Fitting a nanobody to a bacterial DUF192 domain

How do you grip a surface that asks for several kinds of chemistry at once? This site, on a bacterial DUF192 domain-containing protein, offered strand backbone in need of hydrogen-bond partners, aromatic and methionine side chains in need of cover, and charges of both signs nearby. We will follow a nanobody through mutations chosen by a script, comparing each mutant with the best so far, the working design. Every structure and outcome here was a computer's prediction, and none was measured at the bench.

The target sequence: MLFIYPQEQNLSFWMKNTKIPLSIAFINSEEIITQIDSMTPYSLMSHTSKEKVKYALEMEQGWFSKNGIEVGNKVDLSPEIRSLKTE

The starting nanobody: QVQLQESGGGLVQAGGSLRLSCAAAGRTFSILAMGWFRQAPGKEREFVGTMDLSDGNTYYADSVKGRFIISRDNAKNTVYLQMNSLKPEDTAVYYCAAGVRRRGDLDQFLYWGQGTQVTVSS

Predicted structure:
Amino acid sequence: MLFIYPQEQNLSFWMKNTKIPLSIAFINSEEIITQIDSMTPYSLMSHTSKEKVKYALEMEQGWFSKNGIEVGNKVDLSPEIRSLKTE
Amino acid sequence: QVQLQESGGGLVQAGGSLRLSCAAAGRTFSILAMGWFRQAPGKEREFVGTMDLSDGNTYYADSVKGRFIISRDNAKNTVYLQMNSLKPEDTAVYYCAAGVRRRGDLDQFLYWGQGTQVTVSS
Repeated sequence: MLFIYPQEQNLSFWMKNTKIPLSIAFINSEEIITQIDSMTPYSLMSHTSKEKVKYALEMEQGWFSKNGIEVGNKVDLSPEIRSLKTE
Repeated sequence: QVQLQESGGGLVQAGGSLRLSCAAAGRTFSILAMGWFRQAPGKEREFVGTMDLSDGNTYYADSVKGRFIISRDNAKNTVYLQMNSLKPEDTAVYYCAAGVRRRGDLDQFLYWGQGTQVTVSS
């Protein structure tokens, strides 16, 4: 799932109603990953971006590691952006 | 839309107490949780604690656990942050946030107050 925001800002997500393990990548306006968090199911803990970011990419837990994606990588979001409804 | 307004910030000596309030207005029935965050100058915004509005369950960051207590009024439109045994390290702008369901499997703290300053002197 790709979340798109009109401008860079701090984002905060939580897993209270989520039963599967997920990871989230926080991505700046230059399409560079600034942070990746592993998120525990049903937790009230908030996952907050340390930097202001424009995108958040939600994937199953382990997906970023399996694909060799790390903090500092540049990602091509163009196909994902075209496939997503704006808020 | 949801609007949030914090109040109750100020200057307090170390070891003292302070109670912050956050009043929610607008489409408040969509709010699933109320959270508290804080940010000191030049530092990252950090999570303080949350309350699940459906059952009143709370969760706190380790740095404040046992010292800070989140509560709410009977109408569930106002939440409080009771801050006890305050330390200089607690000095920050404190933000209230409202959590709502987003698309997919995630909820987000989407609505934020403007912040209230808390200063703890040594």

Numbering runs sequentially along each chain, without an antibody numbering scheme. At the outset, the nanobody's CDR3 loop lay along the target's strand from Ser12 to Trp14 and reached toward Phe3. CDR2 met target Lys16, Leu44 and Met45, while framework residues touched target Ser12, Ser46 and Lys50.

1. We began with D105N/F109L, both in CDR3. Asp105 hydrogen-bonded through its backbone to target Thr18 and sat near the like charge of Glu58. Phe109 paired its backbone with target Ser12 and lay against Trp14. After these mutations, the binder showed a large loss in predicted affinity. No reliable pose emerged. Losing the aromatic ring may have hurt, but the two changes could not be separated.

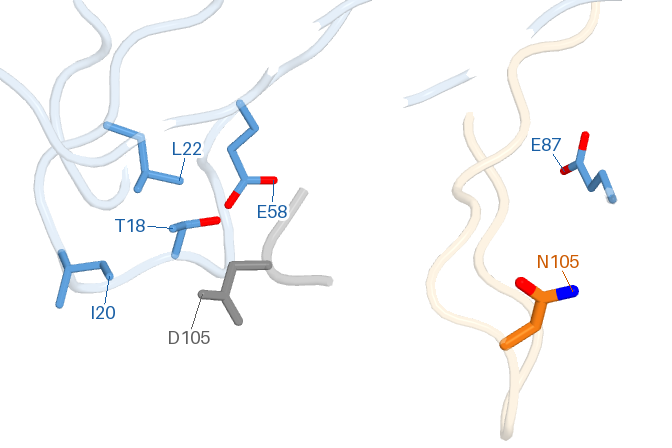
D105N, laid onto the earlier design's pose near target Thr18 and Glu58, with the old side chain gray, the new one orange and target residues blue. Only one of the repeated predictions is pictured each time, with dashes for its possible hydrogen bonds; the text counts only contacts that most of the models share.

2. Next came S54E/D107K. Ser54, in CDR2, had no lasting contact, while Asp107, in CDR3, paired backbones with target Trp14, leaned on that residue and hydrogen-bonded to Asn17. With the working design as baseline, the pair left predicted affinity about level, and was not kept. Lys107 held on to Trp14 but lost Asn17, and binder Asp55 gained a salt bridge to target Lys16. That a charge reversal was tolerated suggested that the backbone at 107 mattered more than the acid.

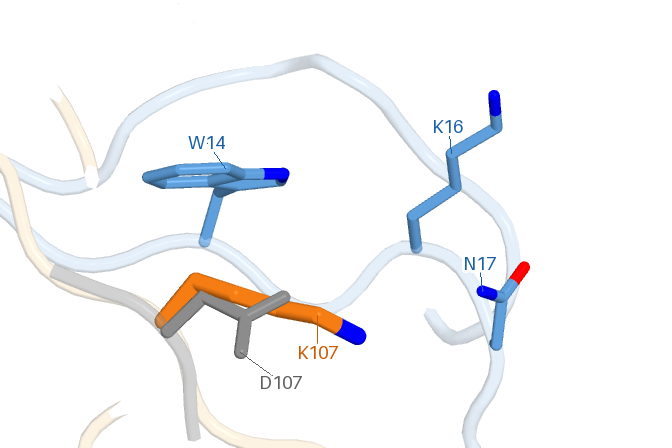
D107K beside target Trp14, Lys16 and Asn17.

3. In L106I/F109S, Phe109 again gave up its ring beside target Trp14. The other CDR3 residue, Leu106, had nestled among target Phe3, Phe13, Met15, Leu22, Met39 and Glu58. Basically, the pair pushed predicted binding sharply downward. The binder could not be placed with confidence. Isoleucine branches closer to the backbone and serine offers little nonpolar surface, so either could have spoiled the packing.

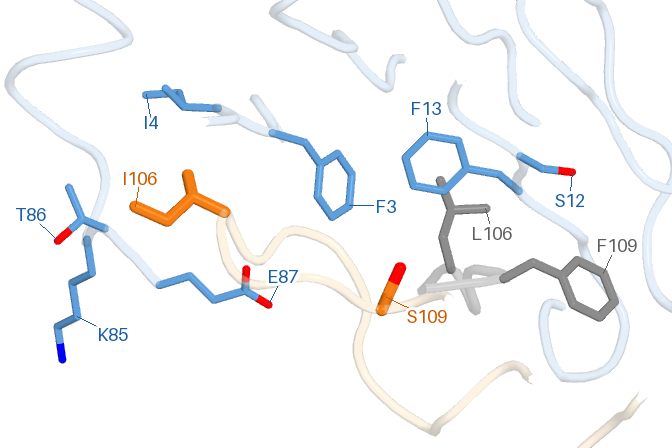
L106I/F109S, laid onto the earlier design's pose near target Phe3, Ser12 and Phe13.

4. S54V/Y59F changed two CDR2 residues: Ser54, which stood clear of the target, and Tyr59, which rested on target Leu44 and Met45. The binder bearing them was predicted to stick far less well than the working design. Its pose was uncertain. Tyr59 had lost only a hydroxyl, with no known hydrogen bond to the target, so the contacts did not explain the drop.

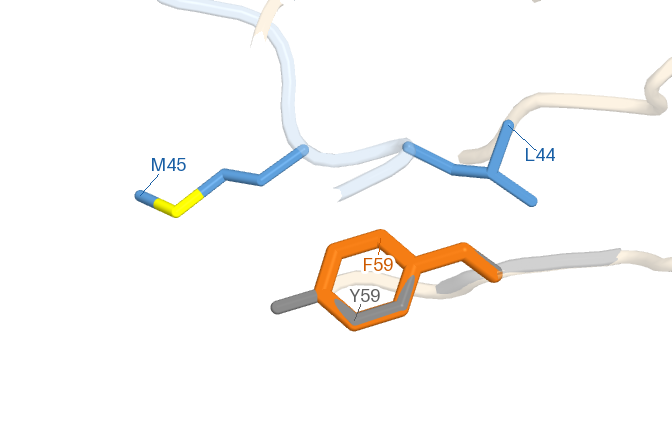
Y59F, laid onto the earlier design's pose beside target Leu44 and Met45.

5. Now consider D52T/L110F. Asp52, in CDR2, formed a salt bridge with target Lys16, and Leu110, in CDR3, made no consistent contact. Introducing the pair gave a steep decline in predicted binding. No dependable pose remained. Threonine cannot supply a negative charge, which made the salt bridge a plausible casualty, though the added bulk at 110 may have contributed.

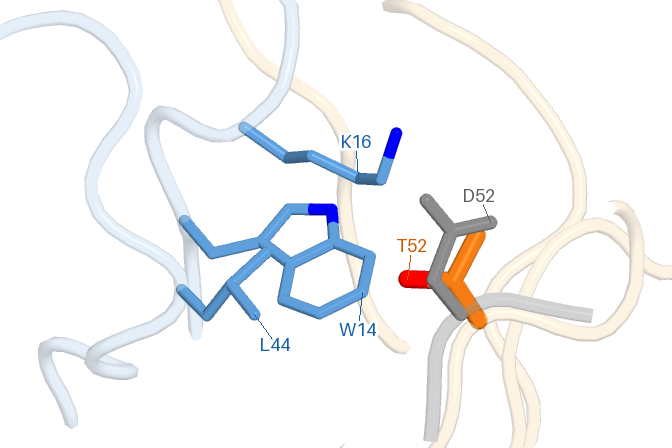
D52T with target Trp14, Lys16 and Leu44.

6. Y59R/L106F altered both the tyrosine on target Leu44 and Met45 and the leucine in the pocket by target Phe3 and Phe13. In the prediction, this mutant looked like a much worse binder than the working design. It found no convincing placement. A charge on one greasy patch and a larger ring in the other were both possible causes.

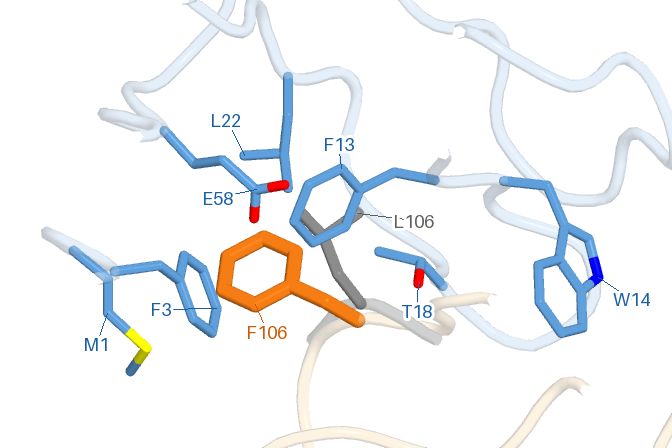
L106F among target Phe3, Phe13, Leu22 and Glu58.

7. S54E then appeared alone, at the CDR2 serine with no regular partner on the target. After this mutation, predicted affinity stood roughly at parity with the working design, which stayed unchanged. Glu54 only grazed target Lys16. An opposite charge nearby apparently earned little without a settled salt bridge.

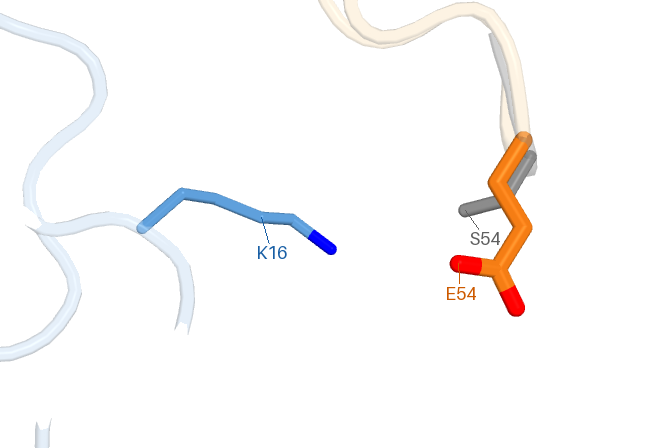
S54E near target Lys16.

8. G104S added a small side chain to a CDR3 glycine that brushed target Met1. Against the working design, it kept predicted affinity near baseline and was not adopted. Ser104 hydrogen-bonded to target Glu58, and binder Thr50 reached target Leu44, but binder Arg102 lost its salt bridge to target Glu87. The gains and the loss may have cancelled.

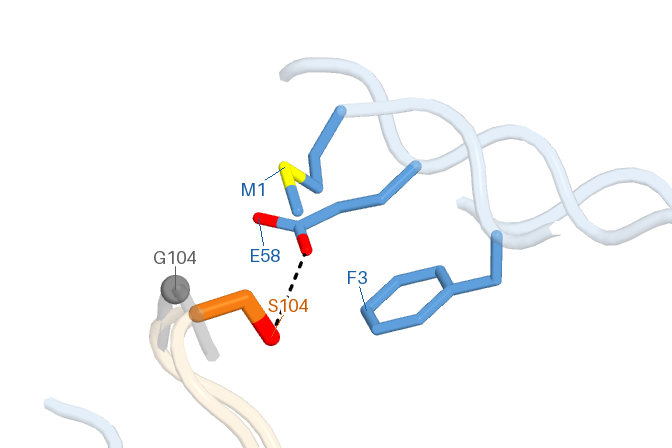
G104S with target Met1, Phe3 and Glu58.

9. D105N/D107G removed two CDR3 acids, one near target Thr18 and Glu58, the other against target Trp14 and Asn17. Together they pushed predicted binding upward, and this mutant became the working design. Both backbone hydrogen bonds survived. Asn105 now touched target Asn17, and binder Thr50 and Asp52 met target Leu44. Less repulsion from Glu58 or a freer backbone at 107 could have helped, and neither mutation could claim the credit alone. The result did suggest that D105N by itself had not sunk mutant 1.

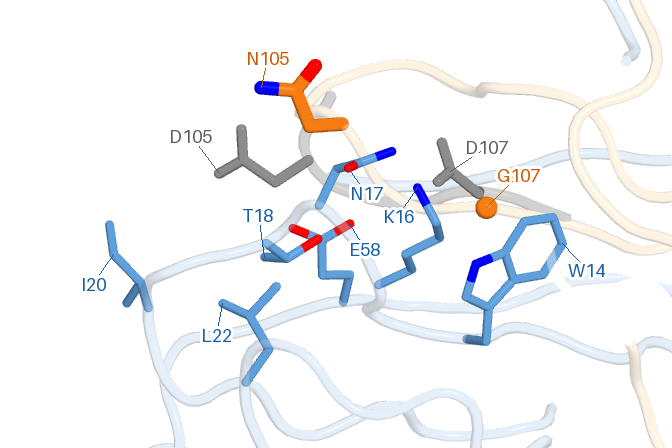
D105N/D107G near target Trp14, Asn17, Thr18 and Glu58.

10. Back in CDR2, S54W/Y59H replaced a serine now just within reach of target Lys16 and the tyrosine covering target Leu44 and Met45. This binder was expected to stick much more weakly than the working design. Its position was unresolved. Histidine may have covered that patch poorly, or tryptophan may have crowded the loop.

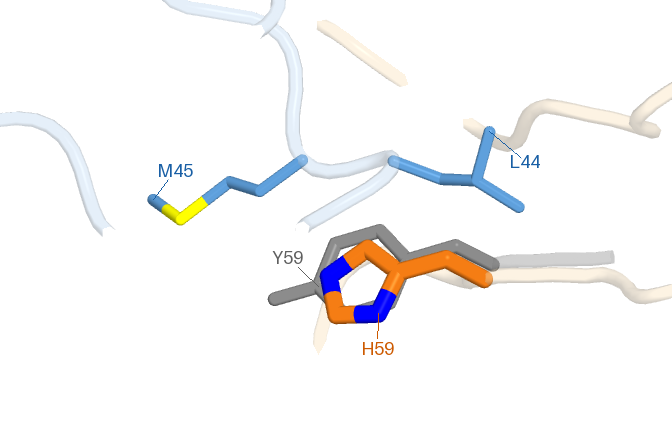
Y59H beside target Leu44 and Met45.

11. Y59V/R102Y took the same tyrosine off target Leu44 and Met45 and replaced CDR3's Arg102, which lay against target Phe3 and formed a salt bridge with Glu87. What we got was a large decline in modelled binding. There was no trustworthy pose to inspect. Shorter reach at 59 and the missing charge at 102 were both reasonable suspects.

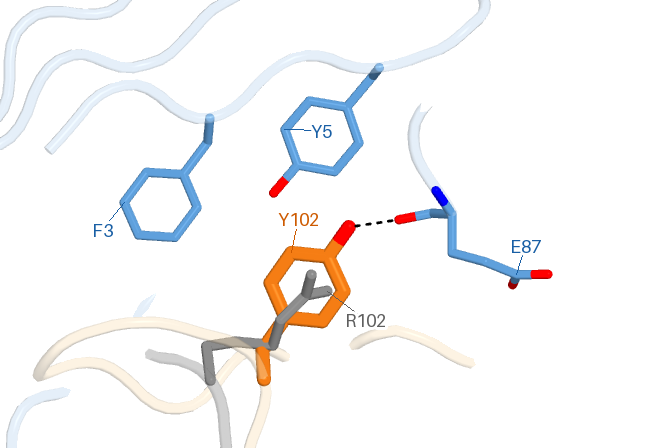
R102Y with target Phe3, Tyr5 and Glu87.

12. R103F/N105Q stayed within CDR3. Arg103 touched target Met1 and by now also formed a salt bridge with Glu87, while Asn105 met target Asn17 and Thr18. The mutant looked like a worse binder than the working design in the prediction. It lacked a secure pose. Phenylalanine could not pair with the glutamate, although the longer amide at 105 might also have fitted badly.

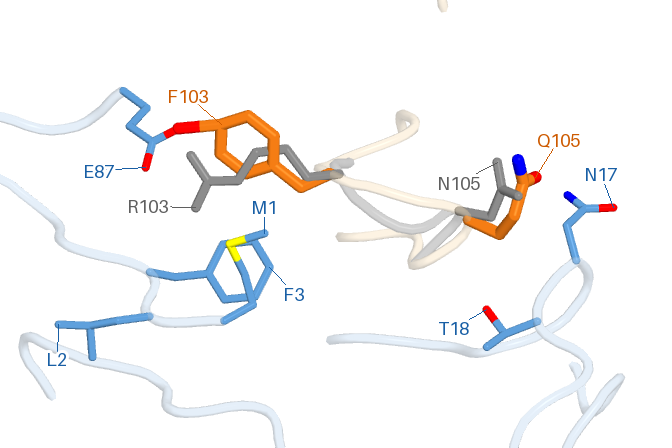
R103F/N105Q near target Met1, Asn17, Thr18 and Glu87.

13. A33G removed a single methyl group in CDR1, where Ala33 pressed against target Trp14. After this mutation, the binder showed a large gain in predicted affinity, and it became the working design. Gly33 scarcely touched the tryptophan, but binder Thr50 traded target Leu44 for Trp14. Binder Leu32 reached target Lys16, and binder Phe47 reached target Met45. The methyl had perhaps been acting as a spacer, and removing it let the surfaces settle together.

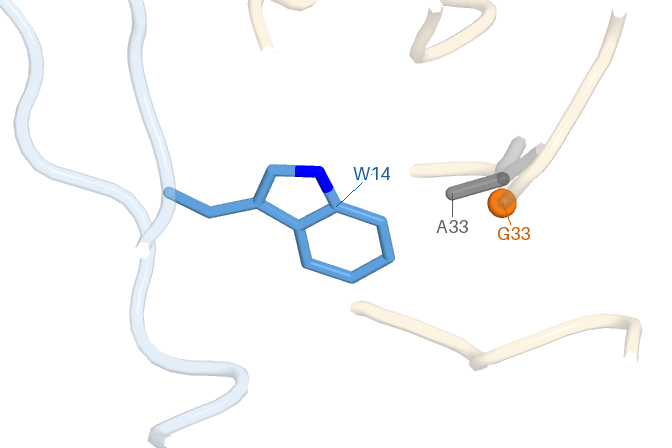
A33G beside target Trp14.

14. N57S shortened a CDR2 asparagine that skimmed target Leu44. Relative to the working design, it held predicted affinity about steady and was set aside. Serine made the same glancing contact, as one might expect at the rim of an interface.

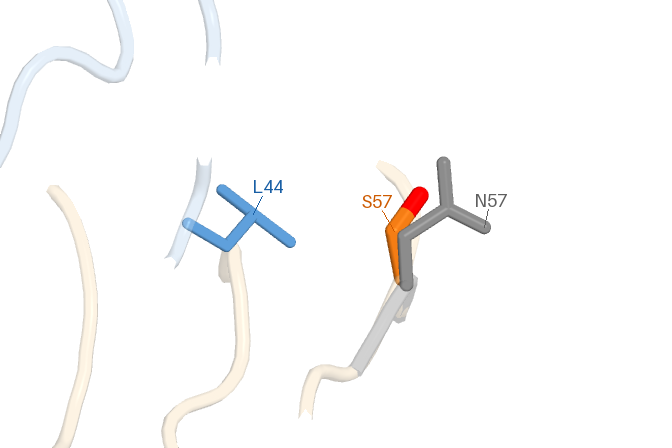
N57S near target Leu44.

15. L106F was then tried by itself, on a leucine that in this working design contacted target Phe3 and Phe13. It drove predicted binding far downward. Yet Phe106 touched those residues plus target Met15, Leu22, Ile24, Met39 and Glu58. So a longer list of neighbors did not mean a better fit. The rigid ring probably crowded the pocket or strained the loop, which could also account for mutant 6.

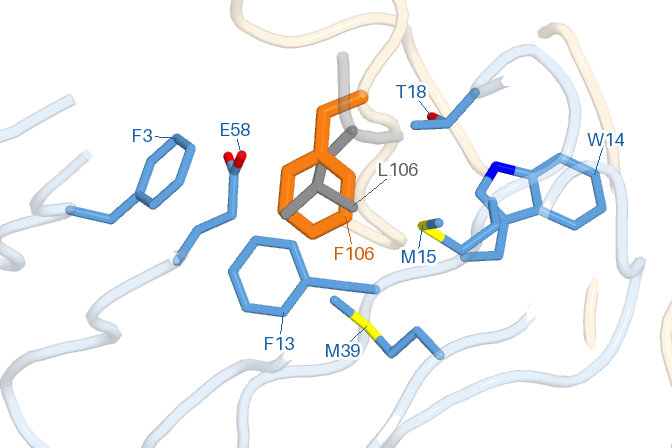
L106F among target Phe3, Phe13, Met15, Met39 and Glu58.

16. G104L/G107L put leucines in place of two CDR3 glycines, one brushing target Met1 and the other paired with the backbone of target Trp14. The binder carrying both was predicted to stick far worse than the working design. No clear pose formed. Since 107 had earlier accommodated aspartate and lysine, bulk at 104 was the likelier problem, though this was not tested alone.

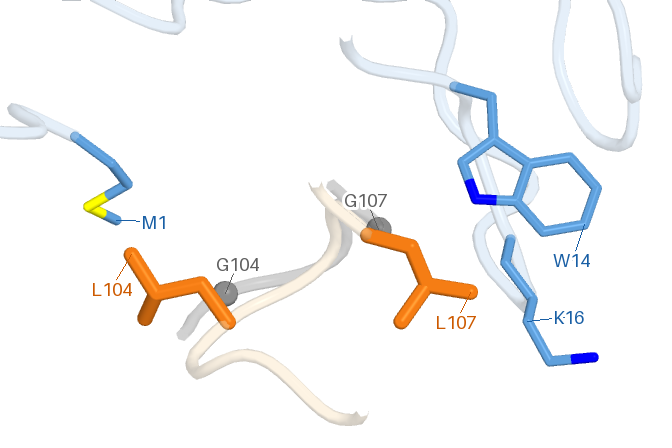
G104L/G107L near target Met1, Trp14 and Lys16.

17. L32M/G104V changed the CDR1 leucine lying against target Lys16, along with the glycine next to target Met1. Introducing them brought a severe decline in predicted binding. The placement was again unreliable. Position 104 had tolerated serine, so it may have lacked room for branched side chains, but Met32 could not be excluded as the cause.

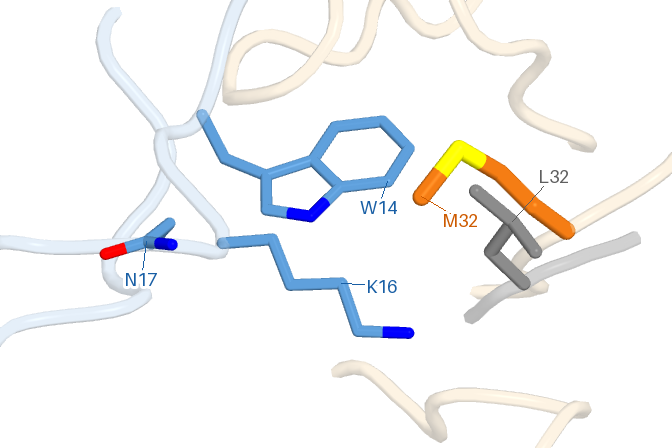
L32M with target Trp14, Lys16 and Asn17.

18. L106T put a smaller, polar residue where leucine met target Phe3 and Phe13. As modelled, this mutant looked like a worse binder than the working design. Thr106 hydrogen-bonded to target Glu58 but let go of both aromatic rings. The new bond apparently could not repay the lost hydrophobic packing. With the phenylalanine result, this pointed to a pocket sensitive to both size and character.

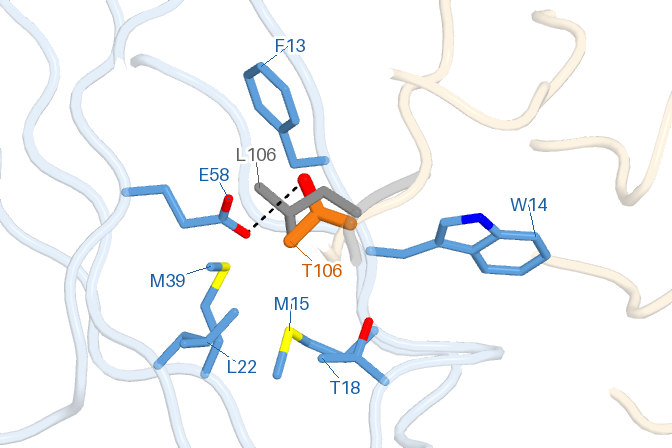
L106T among target Phe13, Met15, Leu22 and Glu58.

19. G99N/N105D involved a CDR3 glycine with no stable target contact and the asparagine whose backbone bonded to target Thr18. After these mutations, the binder showed a gain in predicted affinity and became the working design. Asn99 lay against target Trp14 and hydrogen-bonded to it, while the restored Asp105 kept the backbone bond and nestled against Thr18. Framework Arg45 reached target Asn10, and binder Leu32 left target Lys16. The new Trp14 contact was an attractive explanation, but it was not isolated. Position 105 evidently could accept either acid or amide.

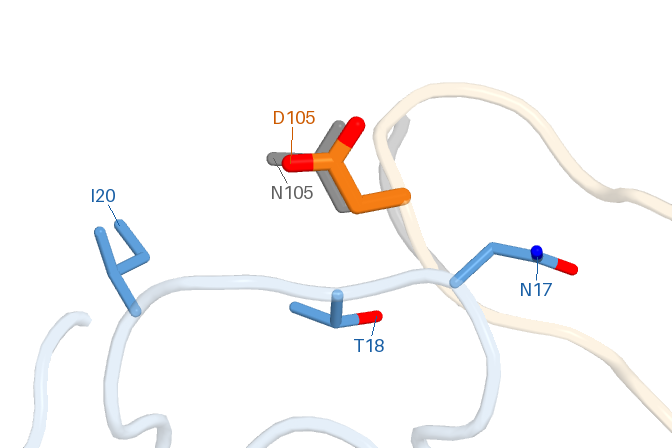
N105D near target Asn17, Thr18 and Ile20.

That mutant was the best overall. It carried A33G/G99N/D107G relative to the start, had a confidently modelled interface, and was predicted to bind far better than the starting nanobody.

Its sequence: QVQLQESGGGLVQAGGSLRLSCAAAGRTFSILGMGWFRQAPGKEREFVGTMDLSDGNTYYADSVKGRFIISRDNAKNTVYLQMNSLKPEDTAVYYCAANVRRRGDLGQFLYWGQGTQVTVSS

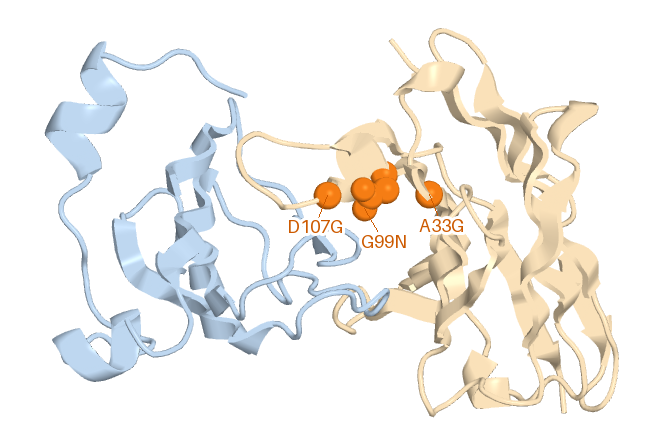
The final complex, with the target pale blue, the binder pale orange and side chains that differ from the start shown as orange spheres.

So what did this target want? The predictions favored a CDR3 that paired its backbone with target Ser12 and Trp14, through binder positions 109 and 107. Around Trp14, they favored room at 33, where glycine gave the clearest single improvement. The best design also set a small amide at 99, glycine at 107 and phenylalanine at 109 beside that tryptophan, although those choices were tested only in pairs. In the pocket by target Phe3 and Phe13, they favored leucine at 106 over both a larger ring and a small polar group.

Around that core, the favored design kept Tyr59 on target Leu44 and Met45, Asp52 opposite target Lys16, and Arg102 and Arg103 opposite target Glu87. Every mutant that replaced one of these was predicted to bind worse, though always with a second mutation present. Gln108 against target Tyr5 and the framework contacts were retained but never tested. Binder positions 54 and 57 tolerated the polar swaps tried alone, and 105 took aspartate or asparagine.

The predictions argued for avoiding bulk at 104, keeping the aromatic rings and salt bridges in place, and judging a side chain by how well it fits before being impressed by how much it touches.